A loop arginine marked one edge of the binding site on the target, an anti-sigma factor antagonist from an Acidobacteriota bacterium. Beside it lay a largely hydrophobic helical surface, which a nanobody was modelled to cover. All structures and binding changes here were computed, with a model scoring predicted interfaces, and none was measured.

Target sequence: MGSQTMPLEITQRETNGIYLLALKGRLVLGQENGGLLAMTDNLLASGATRIVINLEQVNYVDSAGLGALIEIHRKTKAKGGGLKLCNLGPNLRRALEIARLLPIFETCPTETAAVASF

Starting nanobody: QVKLEESGGGLVQAGGSLRLSCAASGRTFSIGIMGWFRQTPGKERELVAAIFIPAGLAHYADSVKGRFTISRDNAKSTVYLQMNSLKPEDTAVYYCAALGSALVWSYWGPGTQVTVSS

Predicted complex (target, then binder):
């Protein structure tokens, strides 16, 4: 289907006060990064402070998508919690390493490891 | 096309302060990701600070945290690096850079020398 959208799909789960967001698709400028920010703003407004974002099924991140992740990182830290990223694909990890931006984030190999590290 | 030009470098005594400026021209950077890098001879460029839109959130290298402040003046299309409590180890060429959409620092200024004498 040539009109098959590649919008960002976000599946939310929660365990022990930690919110797990599994992203699928492209994290880019548009309803994609805006939708992620809106969802996390709602979580933070309702008292959430600890978020894990699972990037296993994310095939592309642009600079606006990266900006969204950084904003979530800072907002969760400001509330005494944190953001952890897990399952970074090798292309995204390499891009962040080359750009010297990977140290901004707390990254874990798996969702289980990310949850355990809180 | 984006053009970046640094100013404000110079010689300063340890413990002193300098303010670097980076004027951006060409495509607008009213929403974007910009940073300051520094480089000493024989070493790789080091990310010193980055400023992330939309909220103007900032990230700093551990070595400058608490001493340096990155900021932005959207009306002047200018990014600043306020450097306080300068140490001889801060001696370097400082480069302004902008992140392209593919997560590559694609735009660079020519650099400005900062020399901190003991």
């Amino acid at each position: 289907m040539g009109s098959q959208t590649m919008p960002l799909e976000i599946t939310q789960r929660e365990t022990n006060g930690i919110y797990l967001l599994a992203l699928k698709g492209r994290l880019v400028l548009g309803q994609e990064n805006g939708g992620l920010l809106a969802m996390t703003d709602n979580l933070l407004a309702s008292g959430a402070t600890r978020i894990v974002i699972n990037l296993e099924q994310v095939n592309y991140v642009d600079s606006a998508g990266l900006g969204a992740l950084i904003e979530i990182h800072r907002k969760t830290k400001a509330k005494g919690g944190g953001l952890k990223l897990c399952n970074l694909g090798p292309n995204l990890r390499r891009a962040l390493e080359i750009a010297r931006l990977l140290p901004i984030f707390e990254t874990c190999p798996t969702e289980t490891a990310a949850v355990a590290s809180f | 096309q984006v053009k970046l030009e640094e100013s404000g470098g110079g010689l300063v005594q340890a413990g002193g302060s300098l303010r670097l400026s980076c004027a951006a021209s060409g495509r607008t950077f009213s929403i974007g990701i910009m940073g300051w890098f520094r480089q000493t001879p024989g070493k790789e460029r080091e990310l010193v600070a980055a400023i992330f839109i939309p909220a103007g959130l900032a990230h700093y290298a551990d070595s400058v945290k608490g001493r340096f402040t990155i900021s932005r003046d959207n009306a002047k299309s200018t990014v600043y690096l306020q450097m306080n409590s300068l140490k001889p180890e801060d001696t370097a060429v400082y480069y302004c850079a902008a992140l392209g959409s593919a997560l590559v620092w694609s735009y660079w200024g020519p650099g400005t020398q900062v020399t901190v004498s003991s």

Numbering is sequential along each chain, rather than by an antibody scheme. The arginine, the target's R100, formed a salt bridge with the binder's framework residue E44, while CDR2 and CDR3 lay across the helices. Every substitution was made in the binder, and each variant was compared with the working design, the best up to that point.

S101G removed a CDR3 serine whose backbone hydrogen-bonded to that of the target's S63. The variant ranked lower. The glycine made a backbone hydrogen bond to the target's Y60 instead, suggesting that a more flexible loop had settled differently.

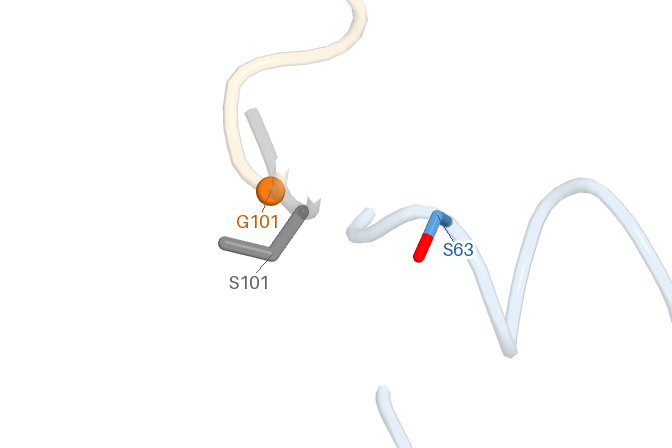
S101G near the target's S63, with the old side chain in gray, the new in orange and target residues in blue. Dashes in these pictures mark polar contacts in a single prediction; the discussion ignores those that don't recur across predictions.

H59W, S101M and W105M changed that serine, a CDR2 histidine resting on the target's I104, and a CDR3 tryptophan that touched the target's A99 and L101 and hydrogen-bonded to the A99 backbone. The predicted loss was large. No reliable pose emerged; methionine cannot supply the tryptophan's ring hydrogen bond, but any of the three could have been responsible.

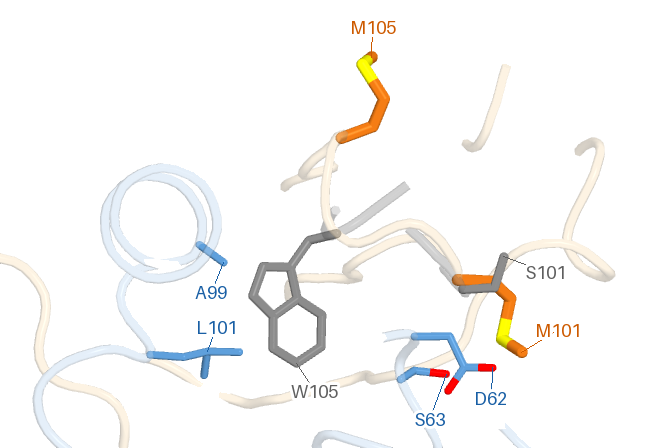
S101M and W105M with the target's D62, S63, A99 and L101.

S101L again replaced the serine bonded to the target's S63, alongside V104P at a CDR3 position without steady contact. The pair scored far below the working design. The model could not place this variant confidently, perhaps because proline restricted the loop, although the leucine was not tested alone.

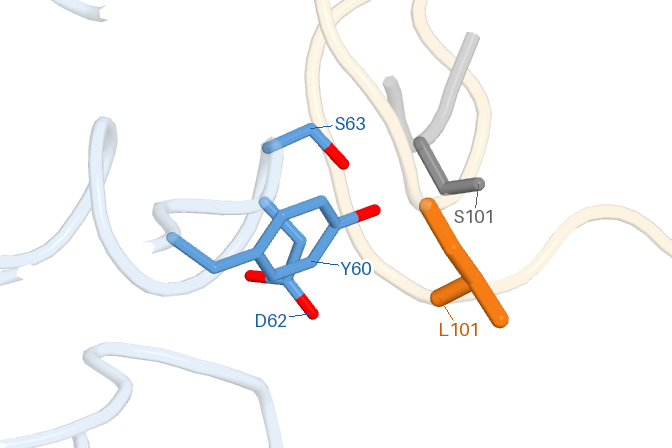
S101L beside the target's Y60, D62 and S63.

F52Y, L57N and L103S altered three hydrophobic residues. In CDR2, F52 had touched the target's I70 and I104, and L57 its E71 and R74; in CDR3, L103 had lain against its V61, D62, S63 and L66. This variant ranked much lower. Its pose was uncertain, plausibly because all three replacements brought polar groups to a mostly nonpolar interface.

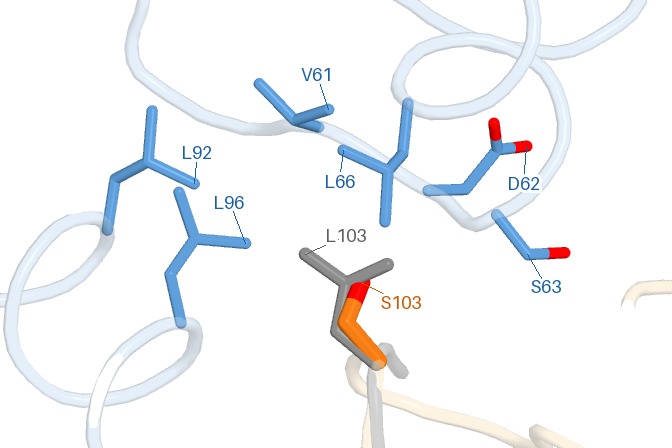
L103S, with the variant laid onto the earlier design's pose, near the target's V61, L66, L92 and L96.

I33Y enlarged a CDR1 residue that only grazed the target's S63 and G67. It was predicted to be deleterious. The tyrosine reached the target's L66 and I70, so the new contacts did not explain the result, though the ring may have crowded its neighbours.

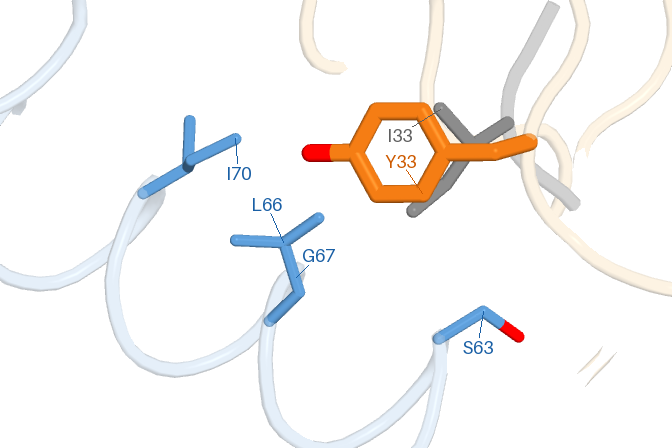
I33Y with the target's S63, L66, G67 and I70.

P54A changed a CDR2 proline with no steady contact, while L103A shortened the leucine lying on the target's V61, D62, S63 and L66. Together they were far inferior by the score. No dependable pose was found. Lost hydrophobic bulk at binder position 103 was a likely cause, though not an isolated one.

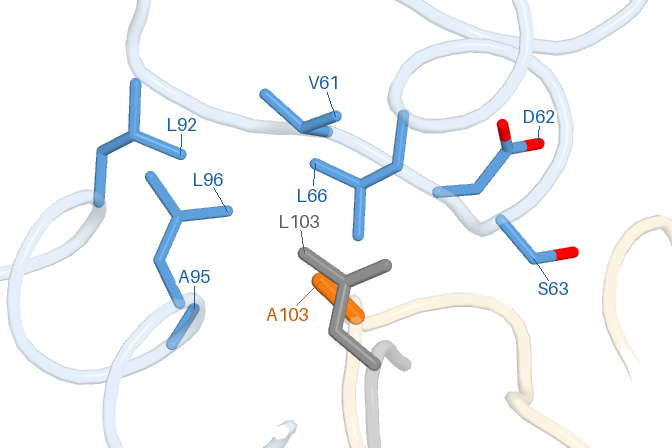
L103A with the target's V61, L66, L92, A95 and L96.

G100T added a side chain to a CDR3 glycine that scarcely met the target's S63. It ranked higher and entered the working design. The threonine made equally little contact, and the binder's L103 lost touch with the target's V61. A branched residue may have helped by stiffening the loop.

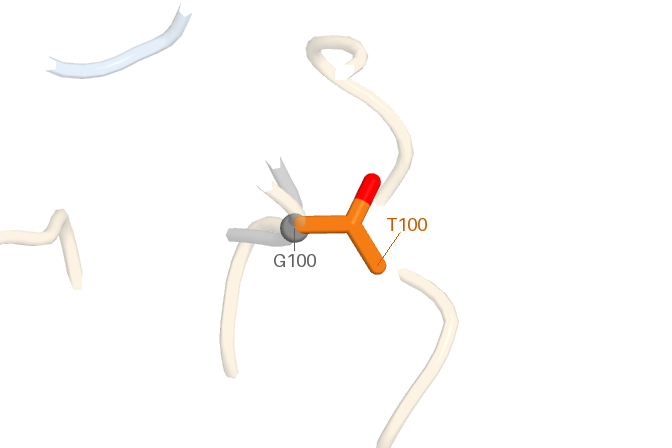
G100T, with no target residue close enough to be drawn.

L57F, S101E and L103I came next. At this stage the binder's L57 touched the target's R74, S101 bonded to its S63, and L103 touched its D62, S63 and L66. The combination gave a predicted gain and was kept. F57 spread across the target's I70, H73, R74 and I104, and I103 met its V61, D62, L66, A95 and L96. The binder's E101 retained the backbone pairing with S63, and both it and T100 gained a backbone hydrogen bond to that serine. Broader hydrophobic coverage probably contributed, but the credit could not be divided.

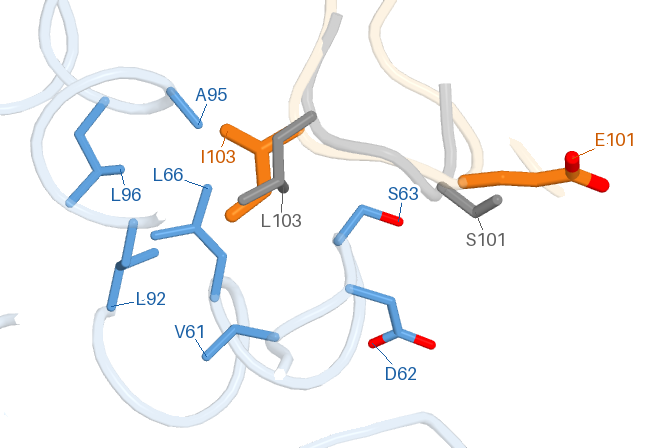
L103I and S101E with the target's V61, D62, S63, L66, A95 and L96.

A55I and A102E replaced two lightly engaged alanines, one in CDR2 near the target's E71 and R74, the other in CDR3 near its Y60 and S63. The variant scored above the working design and succeeded it. I55 settled against E71 and R74, presumably along their aliphatic stems, while E102 only brushed Y60 and I103 lost the target's L96. The contacts pointed to the isoleucine, without separating the two substitutions.

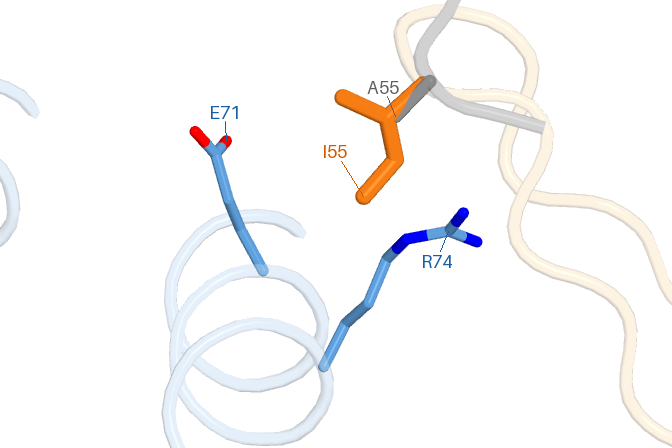
A55I beside the target's E71 and R74.

G56D, F57L and L99F changed a CDR2 glycine without steady contact, the phenylalanine covering the target's I70, H73, R74 and I104, and a CDR3 leucine touching the target's L101. A large predicted loss followed. D56 found no partner, L57 kept only I70 and R74, and the binder's H59 lost the target's P103. F99 added the target's S63 and A99, which apparently did not make up for a thinner CDR2 surface or the loss of glycine's backbone freedom.

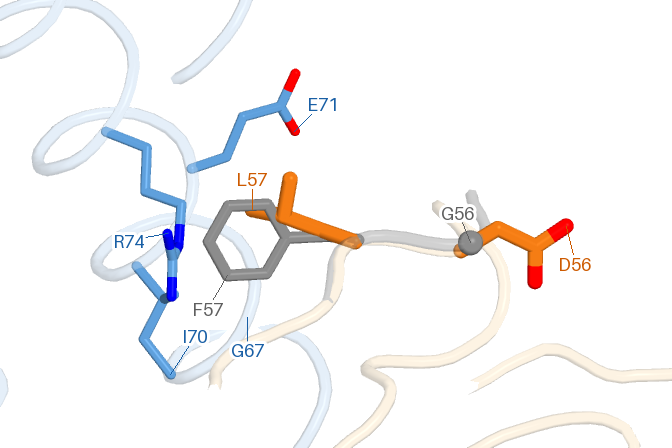
F57L and G56D, with the old binder laid onto the new pose, near the target's G67, I70, E71 and R74.

I103W put a large ring in place of the isoleucine touching the target's V61, D62 and L66. It ranked far lower. The tryptophan also reached the target's L92, A95 and L96 and hydrogen-bonded to the V61 backbone. However, the binder's E101 lost its backbone pairing with the target's S63, F57 lost I104, and H59 lost P103. The extra bulk seemed to shift the rest of the binder.

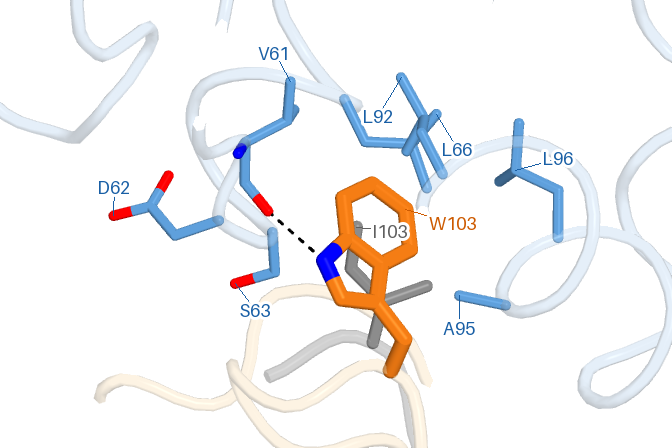
I103W among the target's V61, D62, L66, L92, A95 and L96.

I103T exchanged the same isoleucine, on the target's V61, D62 and L66, for a smaller polar residue. This was predicted to be strongly deleterious. Threonine retained only D62, probably leaving the hydrophobic patch underfilled.

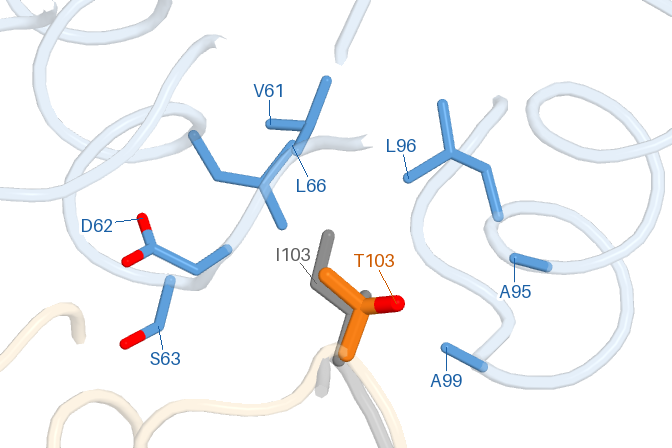
I103T with the target's V61, D62, L66 and L96.

T100V swapped hydroxyl for methyl on the threonine just touching the target's S63. It was predicted to be neutral, and threonine stayed. Valine made the same faint contact, and the binder's I103 regained the target's L96. Branched shape therefore seemed to matter more here than the hydroxyl.

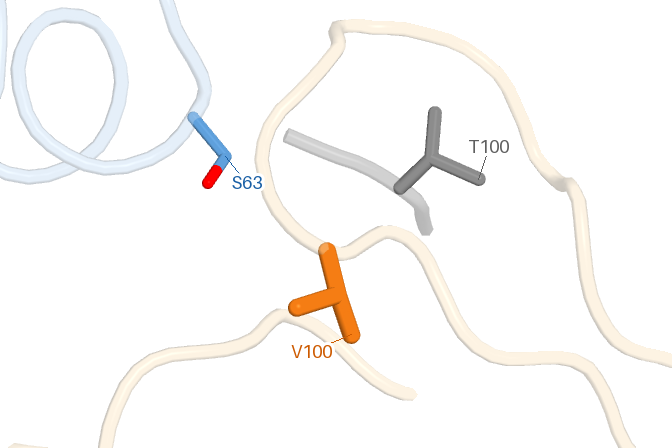
T100V near the target's S63.

F52G and H59Y removed the ring lying on the target's G67 and I70 and enlarged the one on its P103 and I104. The variant was much inferior by the score. G52 made no steady contact and Y59 kept only I104. The binder's F57 moved from the target's H73, R74 and I104 toward G67 and E71, and I55 reached its L37, as though CDR2 had rearranged around a cavity.

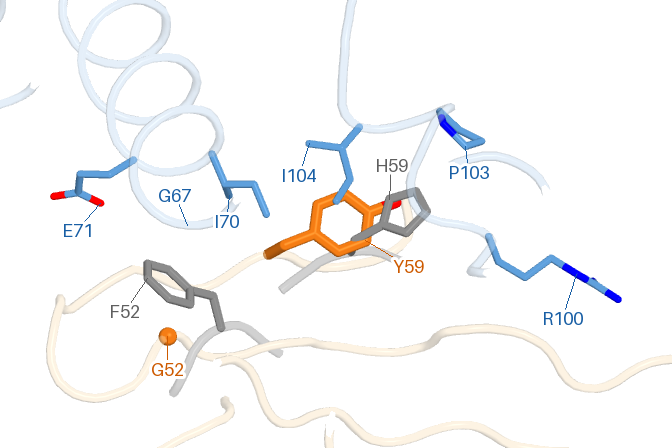
H59Y and F52G with the target's G67, I70, P103 and I104.

H59Q and I103V replaced the histidine on the target's P103 and I104 and the isoleucine on its V61, D62 and L66. They scored far below the working design. No trustworthy pose resulted, possibly because packing was reduced at two separate spots.

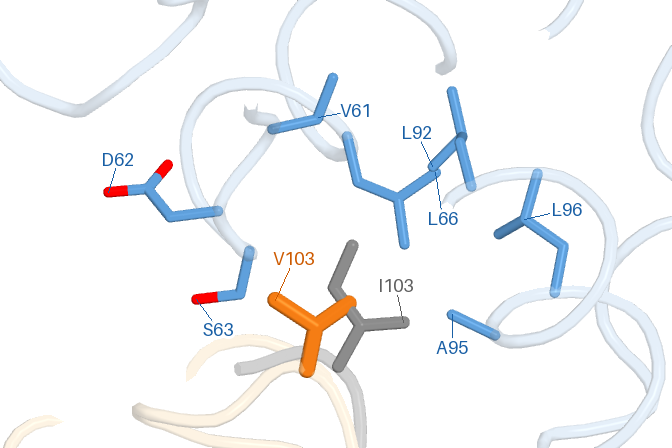
I103V, with the variant laid onto the earlier design's pose, near the target's V61, L66, A95 and L96.

G56F and L99S changed the noncontacting CDR2 glycine and the leucine against the target's L101. The predicted loss was again large. The complex could not be modelled with confidence; either a strained CDR2 turn or a lost nonpolar contact might account for it.

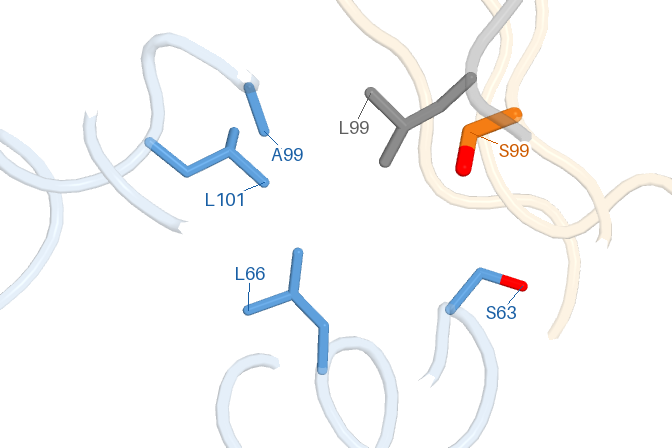
L99S with the target's S63, L66, A99 and L101.

F29S in CDR1 and P54R in CDR2 altered residues with no steady target contact. The pair was predicted to be beneficial and was carried forward. S29 stayed clear of the target, and R54 only skimmed its S63. The binder's F52 gained the target's L66, I55 gained G67, and I33 traded L66 for S63, while F57 lost H73 and I103 lost V61. The benefit may have been indirect, as these contacts gave no clear explanation.

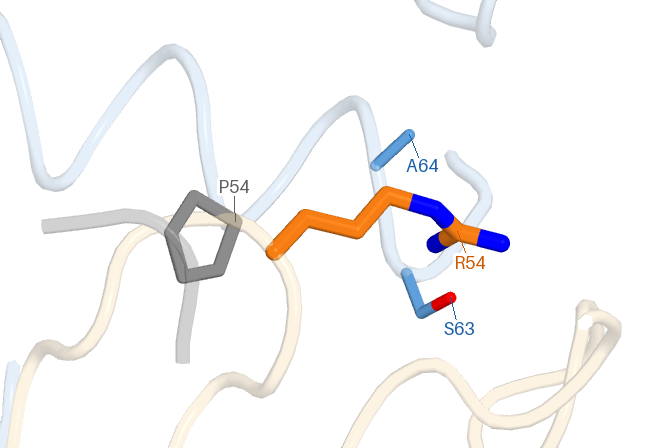
P54R near the target's S63 and A64.

E102V replaced the glutamate brushing the target's Y60. It ranked about level, so glutamate remained. Valine touched Y60 just as lightly, and the binder's I103 exchanged the target's A95 for D62. Charge at this peripheral position appeared unimportant.

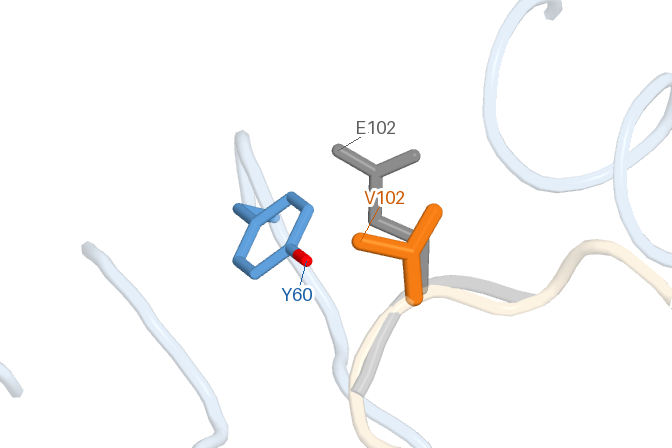
E102V beside the target's Y60.

The best design overall carried F29S, P54R, A55I, L57F, G100T, S101E, A102E and L103I. It ranked far above the start and had a confidently predicted interface.

Final nanobody: QVKLEESGGGLVQAGGSLRLSCAASGRTSSIGIMGWFRQTPGKERELVAAIFIRIGFAHYADSVKGRFTISRDNAKSTVYLQMNSLKPEDTAVYYCAALTEEIVWSYWGPGTQVTVSS

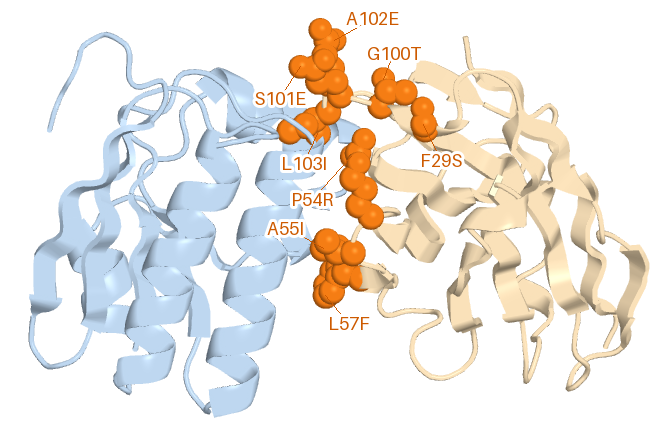
The whole final complex, with the target in pale blue, the binder in pale orange and side chains that differ from the start as orange spheres.

Against this target, the predictions favored a midsized aliphatic residue, isoleucine or leucine, at binder position 103, facing the target's L66, A95 and L96. They favored a hydrophobic CDR2 face, with F52, I55 and F57 covering the target helix from L66 to R74 and H59 resting on the target's P103 and I104. In CDR3 they favored a branched residue at 100 and backbone hydrogen bonding to the target's S63, while 102 accepted glutamate or valine. The binder's W105 on the target's A99 and L101, and its E44 and L47 on the target's R100, remained part of the interface, though their importance was never tested singly.

The predictions argued against tryptophan or threonine at binder position 103, glycine at 101 and tyrosine at 33. Variants that shrank F52 or F57, or replaced G56, H59 or L99, also scored poorly, but only in combinations. Overall, the model favored side chains that fitted the helical surface without displacing neighbouring contacts.